The target is a bacterial DUF6948 domain-containing protein.

Target sequence: MIGKTCIIRTNSAGVFLGTVKERKGKEVLLTDARRIWYWDGAATLSQLANEGTSKPGNCKFPAPVAEVLLTEAIEIIPATEAAIASIAAVPAWKK

Starting minibinder: GLPPDAPLTDAELDRAIELMEAVEAGEPSENLLEALRLLERIRARRRAEGLPDDHPADAFYDFLRAQVRAQQ

The two are predicted to dock like this:
């Protein structure tokens, strides 16, 4: 997993896409991390990780952050190149 | 026609999104409780259909439940 870009579901802090820099127990340090606040165009996080989104305009993904430490990851799913590109193309959600 | 407990509708999901945006903006606790009840109903229907807890509504529910516990 180290060095791979993954979708990470956390116990209570939501879902992220990011590059795994470090892992320790349930803790995951991500670089170039993007919160997946709300997604559409994929039935599951597995589909999102394999294919990306078919409805990028409906997704709500804030702008990326350089790093985030997630303290309770519950699943880590490596993303395909296609999914990474699809998610990166989603416009930044901001108010 | 469709059964009275039909699958998740676009209207229900849109309402959940609206409520979650209000909760994150710091709006009153009644939005938080309404959001929690809606998300519980959505989760219950999906489980009754045999679907996993892997929908955006489930991520909202996990987040919101943690917020309620932190306030207690």
């Amino acid at each position: 997993m180290i060095g791979k870009t993954c979708i990470i579901r956390t116990n209570s802090a939501g879902v992220f896409l990011g590059t795994v820099k470090e892992r320790k127990g349930k803790e995951v340090l991500l670089t170039d991390a993007r919160r997946i606040w709300y997604w559409d165009g994929a039935a599951t996080l597995s589909q999102l990780a394999n294919e990306g989104t078919s409805k990028p305009g409906n997704c709500k993904f804030p702008a990326p952050v350089a790093e985030v430490l997630l303290t309770e990851a519950i699943e880590i799913i490596p993303a395909t190149e296609a999914a990474i590109a699809s998610i990166a193309a989603v416009p930044a959600w901001k108010k | 026609g469709l059964p009275p407990d039909a699958p998740l509708t676009d209207a229900e999901l849109d309402r959940a999104i609206e409520l979650m945006e209000a909760v994150e903006a710091g709006e009153p606790s009644e939005n938080l409780l309404e959001a929690l009840r809606l998300l519980e109903r959505i989760r219950a229907r999906r489980r009754a259909e045999g679907l996993p807890d892997d929908h955006p509504a489930d991520a909202f529910y996990d987040f919101l439940r943690a917020q309620v516990r932190a306030q207690q």

Every structure and every gain or loss in binding described here was computed, not measured.

## Mutant 1

The starting design, the first template, received A11E+L33E+H55N+D62Y. Binder A11 and L33 had no steady target contact, H55 grazed target W39, and D62 formed a salt bridge with target R9. In silico, the combination lowered affinity sharply. No reliable pose emerged, and the four mutations could not be judged separately.

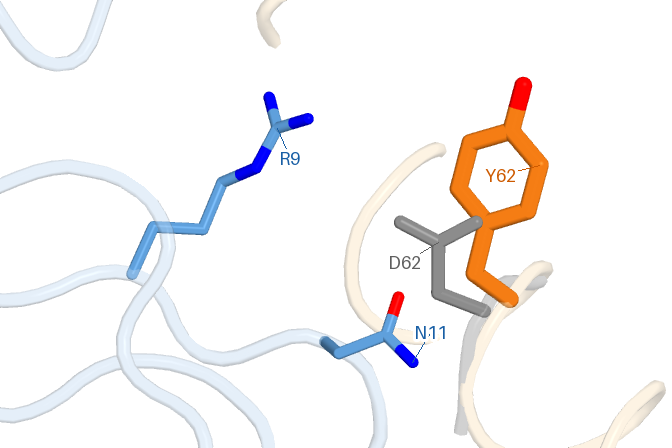
D62Y near target R9 and N11, with the old side chain gray, the new one orange and target residues blue. These views use one predicted model apiece and draw its polar contacts as dashes; only those that persist from model to model count as bonds in the text.

## Mutant 2

L2P+L8P+L33E+E49R changed four binder residues that lacked steady target contacts. The mutant was expected to bind much more tightly and became the template. Its pose shifted: P8 packed against target Y38, D10 and D14 formed salt bridges with target K60, and L13 also reached that lysine. Binder I17 left target Y38, and E24 left target W37. Among the new residues only P8 touched the target, making it a plausible but unproven cause.

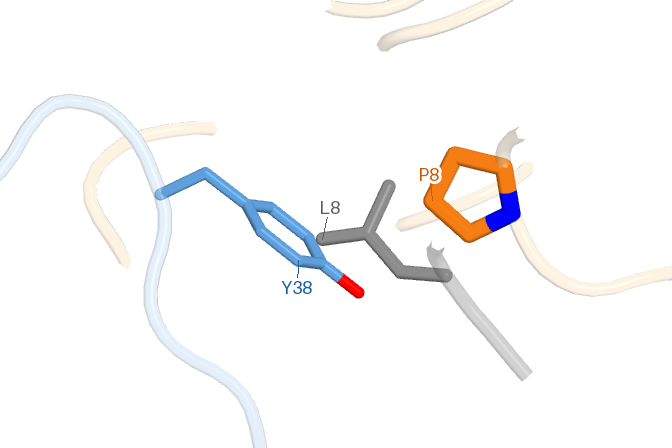
L8P beside target Y38, with the old binder laid onto the new pose.

## Mutant 3

P56K replaced a helix 3 proline nestled against target V15, I36, W37 and W39. In the prediction, it severely compromised binding. No credible pose remained, probably because a long, charged side chain suited this hydrophobic patch poorly compared with a compact ring.

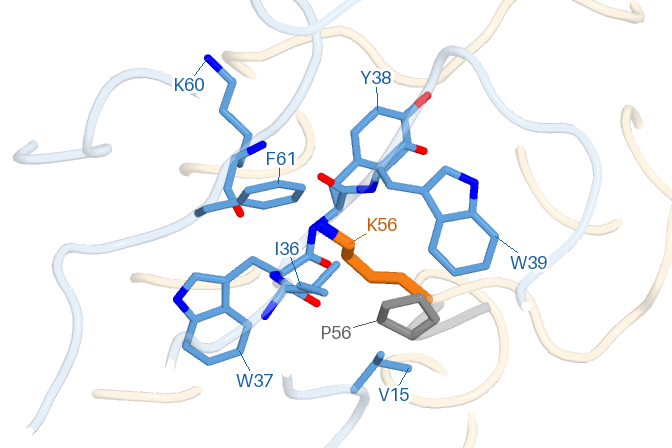
P56K overlaid on the template's pose, near target V15, I36, W37, Y38 and W39.

## Mutant 4

I42F+D54E+H55G altered three contact residues. Binder I42 rested on target Y38. D54 lay against target T44 and L45 and hydrogen-bonded to the L45 backbone, while H55 packed on target Y38 and W39 and hydrogen-bonded to the W39 backbone. The modelled complex was likely far looser than the template's. Its pose was uncertain; glycine removed the histidine ring and glutamate lengthened the acid, either of which could have unsettled the loop.

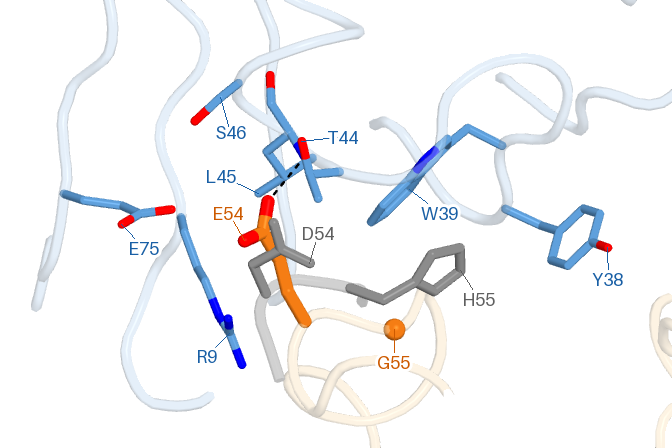
D54E+H55G near target Y38, W39, T44 and L45.

## Mutant 5

D14N+I42N+D54Y+P56Y included a binder aspartate, D14, that paired with target K60 and hydrogen-bonded to and packed on target W93. I42, D54 and P56 held the contacts described above. The set greatly impaired predicted binding. No dependable pose was found. Lost charge, lost hydrophobic packing and the bulk of two tyrosines were all possible causes.

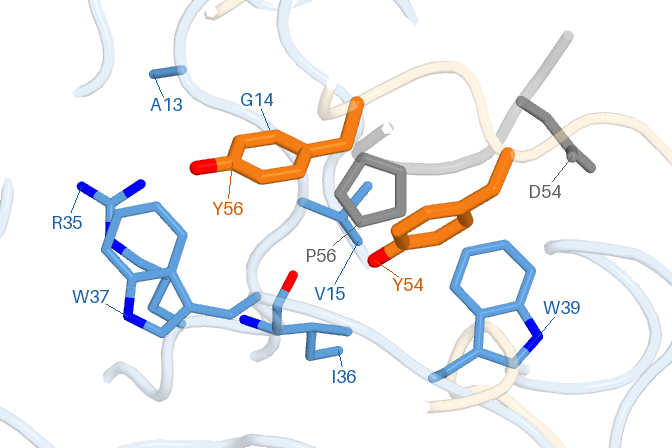
P56Y+D54Y overlaid on the template's pose, near target V15, I36, W37 and W39.

## Mutant 6

In I17M+E21D+D54E, binder I17 and E21 had both leaned on target W37 and W93, I17 also on target K60, and D54 on target T44 and L45. Computed affinity fell steeply. The mutant could not be placed reliably. All three swaps were chemically conservative, suggesting that side-chain length or shape mattered at one or more positions.

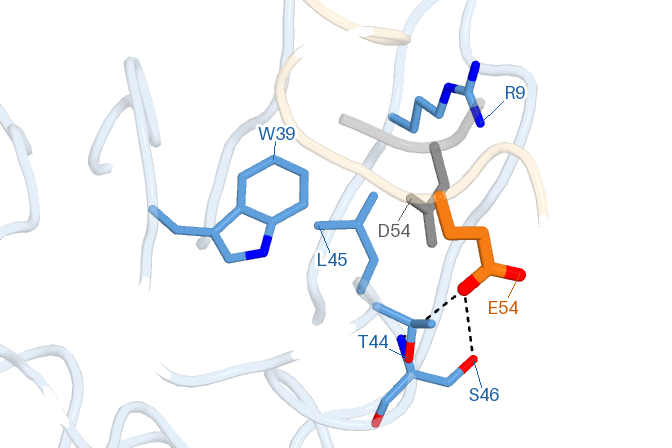
D54E near target R9, W39, T44, L45 and S46.

## Mutant 7

V23I+L39F+R47Q changed binder helix residues with no lasting target contact. The mutant was expected to bind more tightly and was adopted as the template. The new side chains also stayed clear of the target, though binder D53 gained a backbone hydrogen bond with target R9. Better packing within the binder might have helped, but the contacts did not establish a cause.

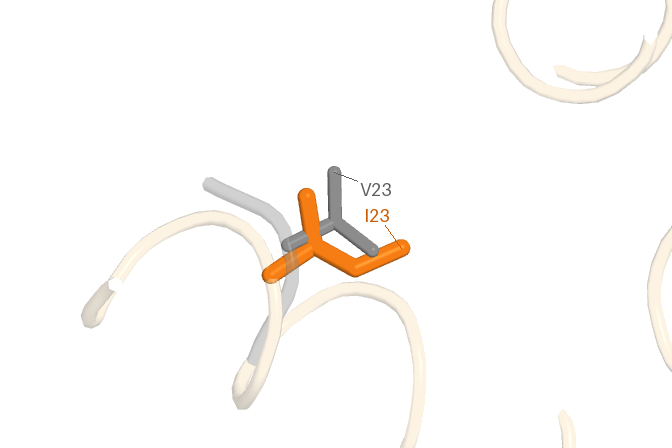
V23I, with no target residue close enough to be drawn.

## Mutant 8

P8S replaced the binder loop proline resting on target Y38. In the model, it appeared to weaken binding greatly. Serine made no steady contact and the pose shifted. Binder D10, L13 and D14 lost their contacts with target K60; a new salt bridge from E21 to target K95 and packing of P56 on target Y38 did not compensate. The proline probably helped position helix 1.

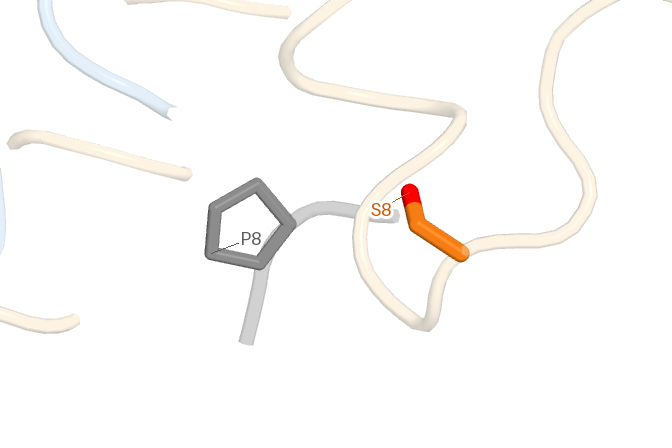
P8S, with the old binder laid onto the new pose and no target residue near enough to draw.

## Mutant 9

D14A+I17H+E18Q+E21H rewrote one face of binder helix 1. All four original residues touched target W93; D14 and I17 also met target K60, I17 and E21 target W37, and E18 target K95. The predicted complex was much looser than with the template. It had no convincing pose, plausibly because three acids had been removed near two lysines and a hydrophobic contact made polar.

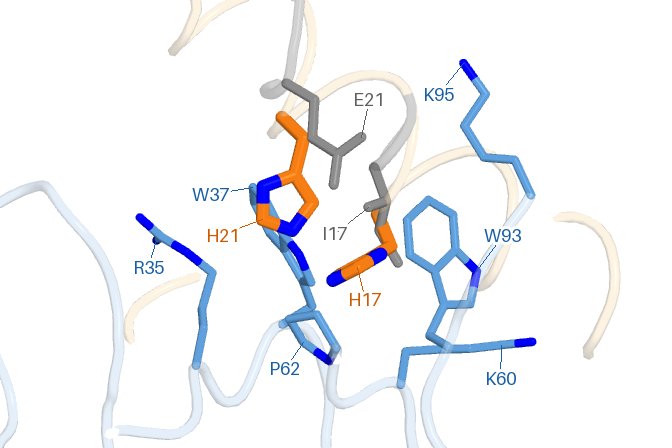
E21H+I17H overlaid on the template's pose, near target W37, K60, W93 and K95.

## Mutant 10

P8V put a small hydrophobic residue in place of the binder proline on target Y38. It, too, badly impaired predicted binding, leaving no trustworthy pose. Taken with serine, this suggested that the position needed proline's ring shape or backbone restraint, beyond hydrophobicity alone.

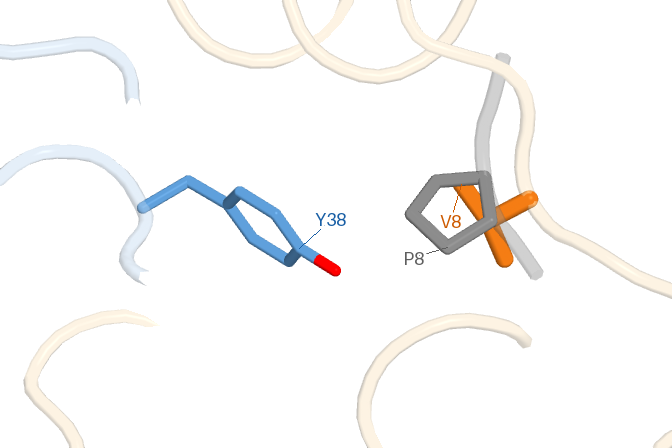
P8V overlaid on the template's pose, beside target Y38.

## Mutant 11

E18N shortened and neutralized a binder glutamate lying against target W93 and K95. In silico, it caused a large drop in affinity. No reliable pose remained. Although E18 had formed no salt bridge, its reach or its negative charge near the lysine may have mattered.

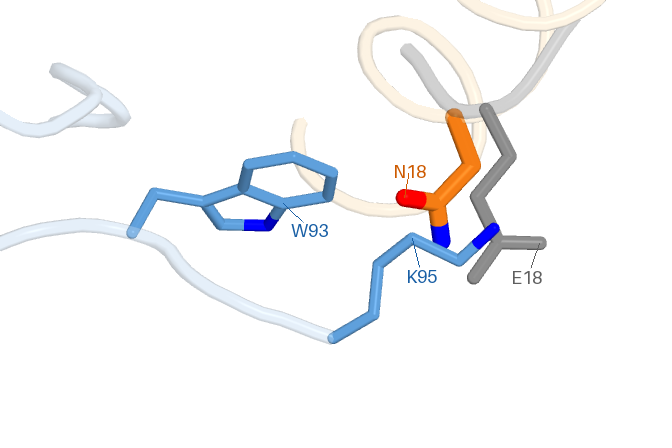
E18N overlaid on the template's pose, near target W93 and K95.

## Mutant 12

L13K+M20R+P56K put positive charges at three nonpolar binder positions. L13 had packed against target Y38 and K60, M20 against target W37, and P56 against the patch around target V15. The mutant was expected to bind far less tightly and had no well-defined pose. P56K had been enough to do this alone, so the other two mutations could not be assessed.

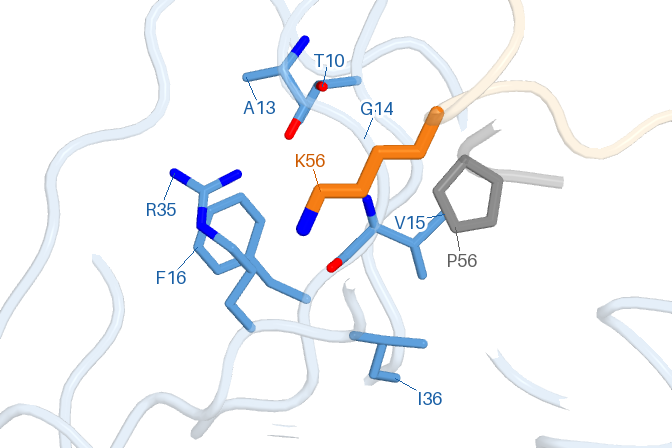
P56K overlaid on the template's pose, near target A13, G14, V15 and I36.

## Mutant 13

P8V+D14Y+L51V+D54N altered the binder's contacts with target Y38 (P8), K60 and W93 (D14), A43 (L51), and T44 and L45 (D54). Modelled binding appeared severely compromised. No credible pose emerged, a result that P8V alone could explain.

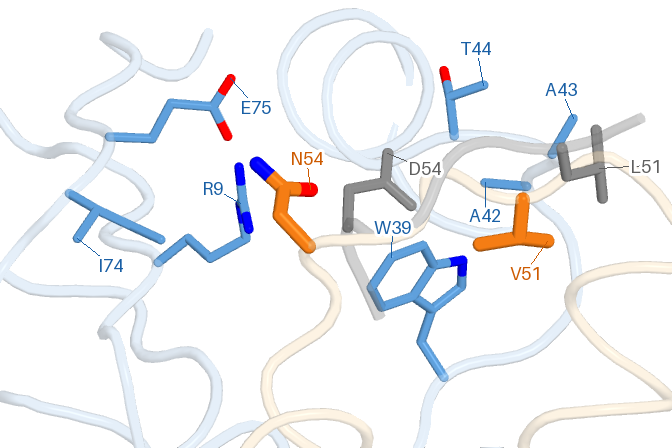
D54N+L51V overlaid on the template's pose, near target W39, A43 and T44.

## Mutant 14

H55N isolated the binder histidine that packed on target Y38 and W39 and hydrogen-bonded to the W39 backbone. The computed complex was likely much looser than the template's, and its pose was unreliable. Asparagine can still form hydrogen bonds, so the ring's packing or exact geometry probably mattered. This also fitted the earlier mutants carrying H55N or H55G.

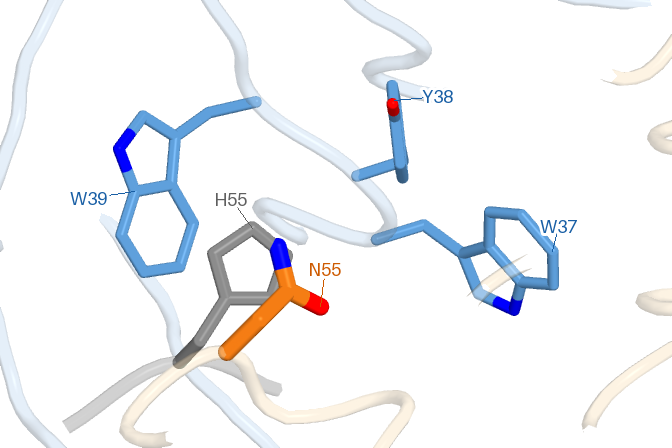
H55N near target W37, Y38 and W39.

## Mutant 15

D62Y changed a binder helix 3 aspartate that no longer held any steady target contact. It improved predicted binding and was carried into the template. Y62 made no steady contact either. Elsewhere, binder D14 gained packing on target W93 and E21 a salt bridge with target K95, while D53 lost its hydrogen bond with target R9. The benefit was presumably indirect. Unlike in mutant 1, the mutation came alone and cost no salt bridge.

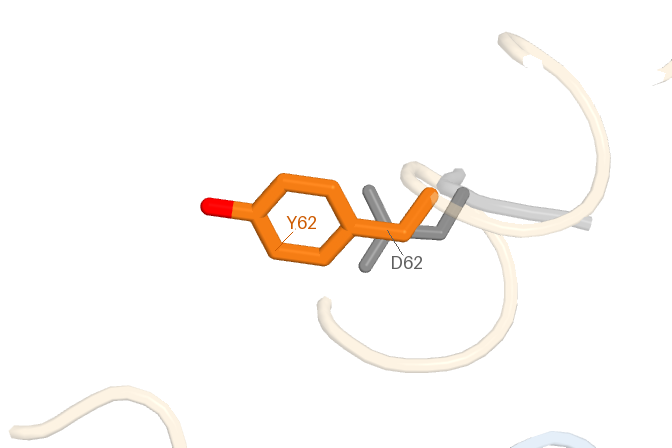
D62Y, with no target residue close enough to be drawn.

## Mutant 16

L13H+E21Q+D54Q replaced the binder leucine on target Y38 and K60, the glutamate touching target W37, W93 and K95, and the aspartate on target T44 and L45. Computed affinity dropped sharply. No dependable pose was found; losing the salt bridge to target K95 was one of several possible reasons.

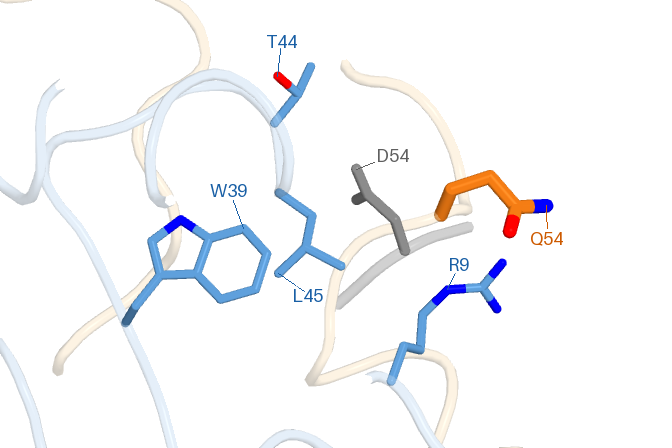
D54Q overlaid on the template's pose, near target R9, W39, T44 and L45.

## The best design and its interface

Mutant 15 was best overall, combining L2P+L8P+V23I+L33E+L39F+R47Q+E49R+D62Y. It was predicted to bind far better than the start, with a confidently modelled interface.

Final sequence: GPPPDAPPTDAELDRAIELMEAIEAGEPSENLEEALRLFERIRARRQARGLPDDHPADAFYYFLRAQVRAQQ

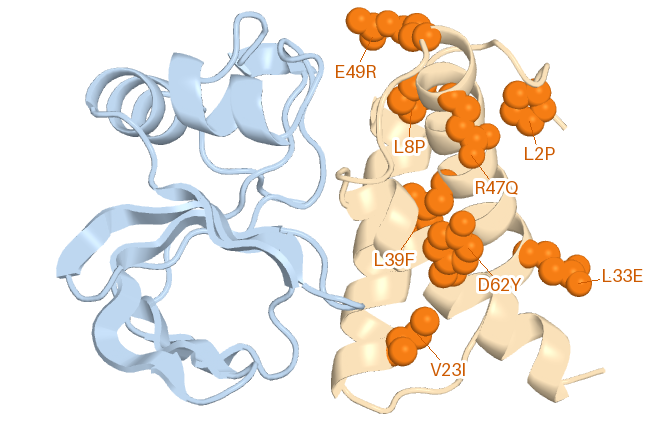
The final complex, with the target pale blue, the binder pale orange and side chains that differ from the start as orange spheres.

The predictions favored close packing around target W37, Y38 and W39. Single mutations gave the firmest support to binder P8 on target Y38, H55 on target Y38 and W39, and P56 on the adjoining hydrophobic patch. Nonpolar binder L13, I17, M20, I42 and F60 completed this cover, though none was tested alone.

They also favored acids along helix 1 facing the target's basic residues: D10 and D14 paired with target K60, E21 with target K95, and E24 with target R35. Binder E18, against target K95, did not tolerate asparagine. Binder D54, hydrogen-bonded to the target L45 backbone, looked worth keeping, although every replacement came with other mutations.

The predictions argued against serine or valine at binder position 8, lysine at 56, asparagine at 55, and stripping acids from helix 1. Every gain came from mutating positions that had no steady target contact, so the results favored preserving the established contacts and varying the residues around them.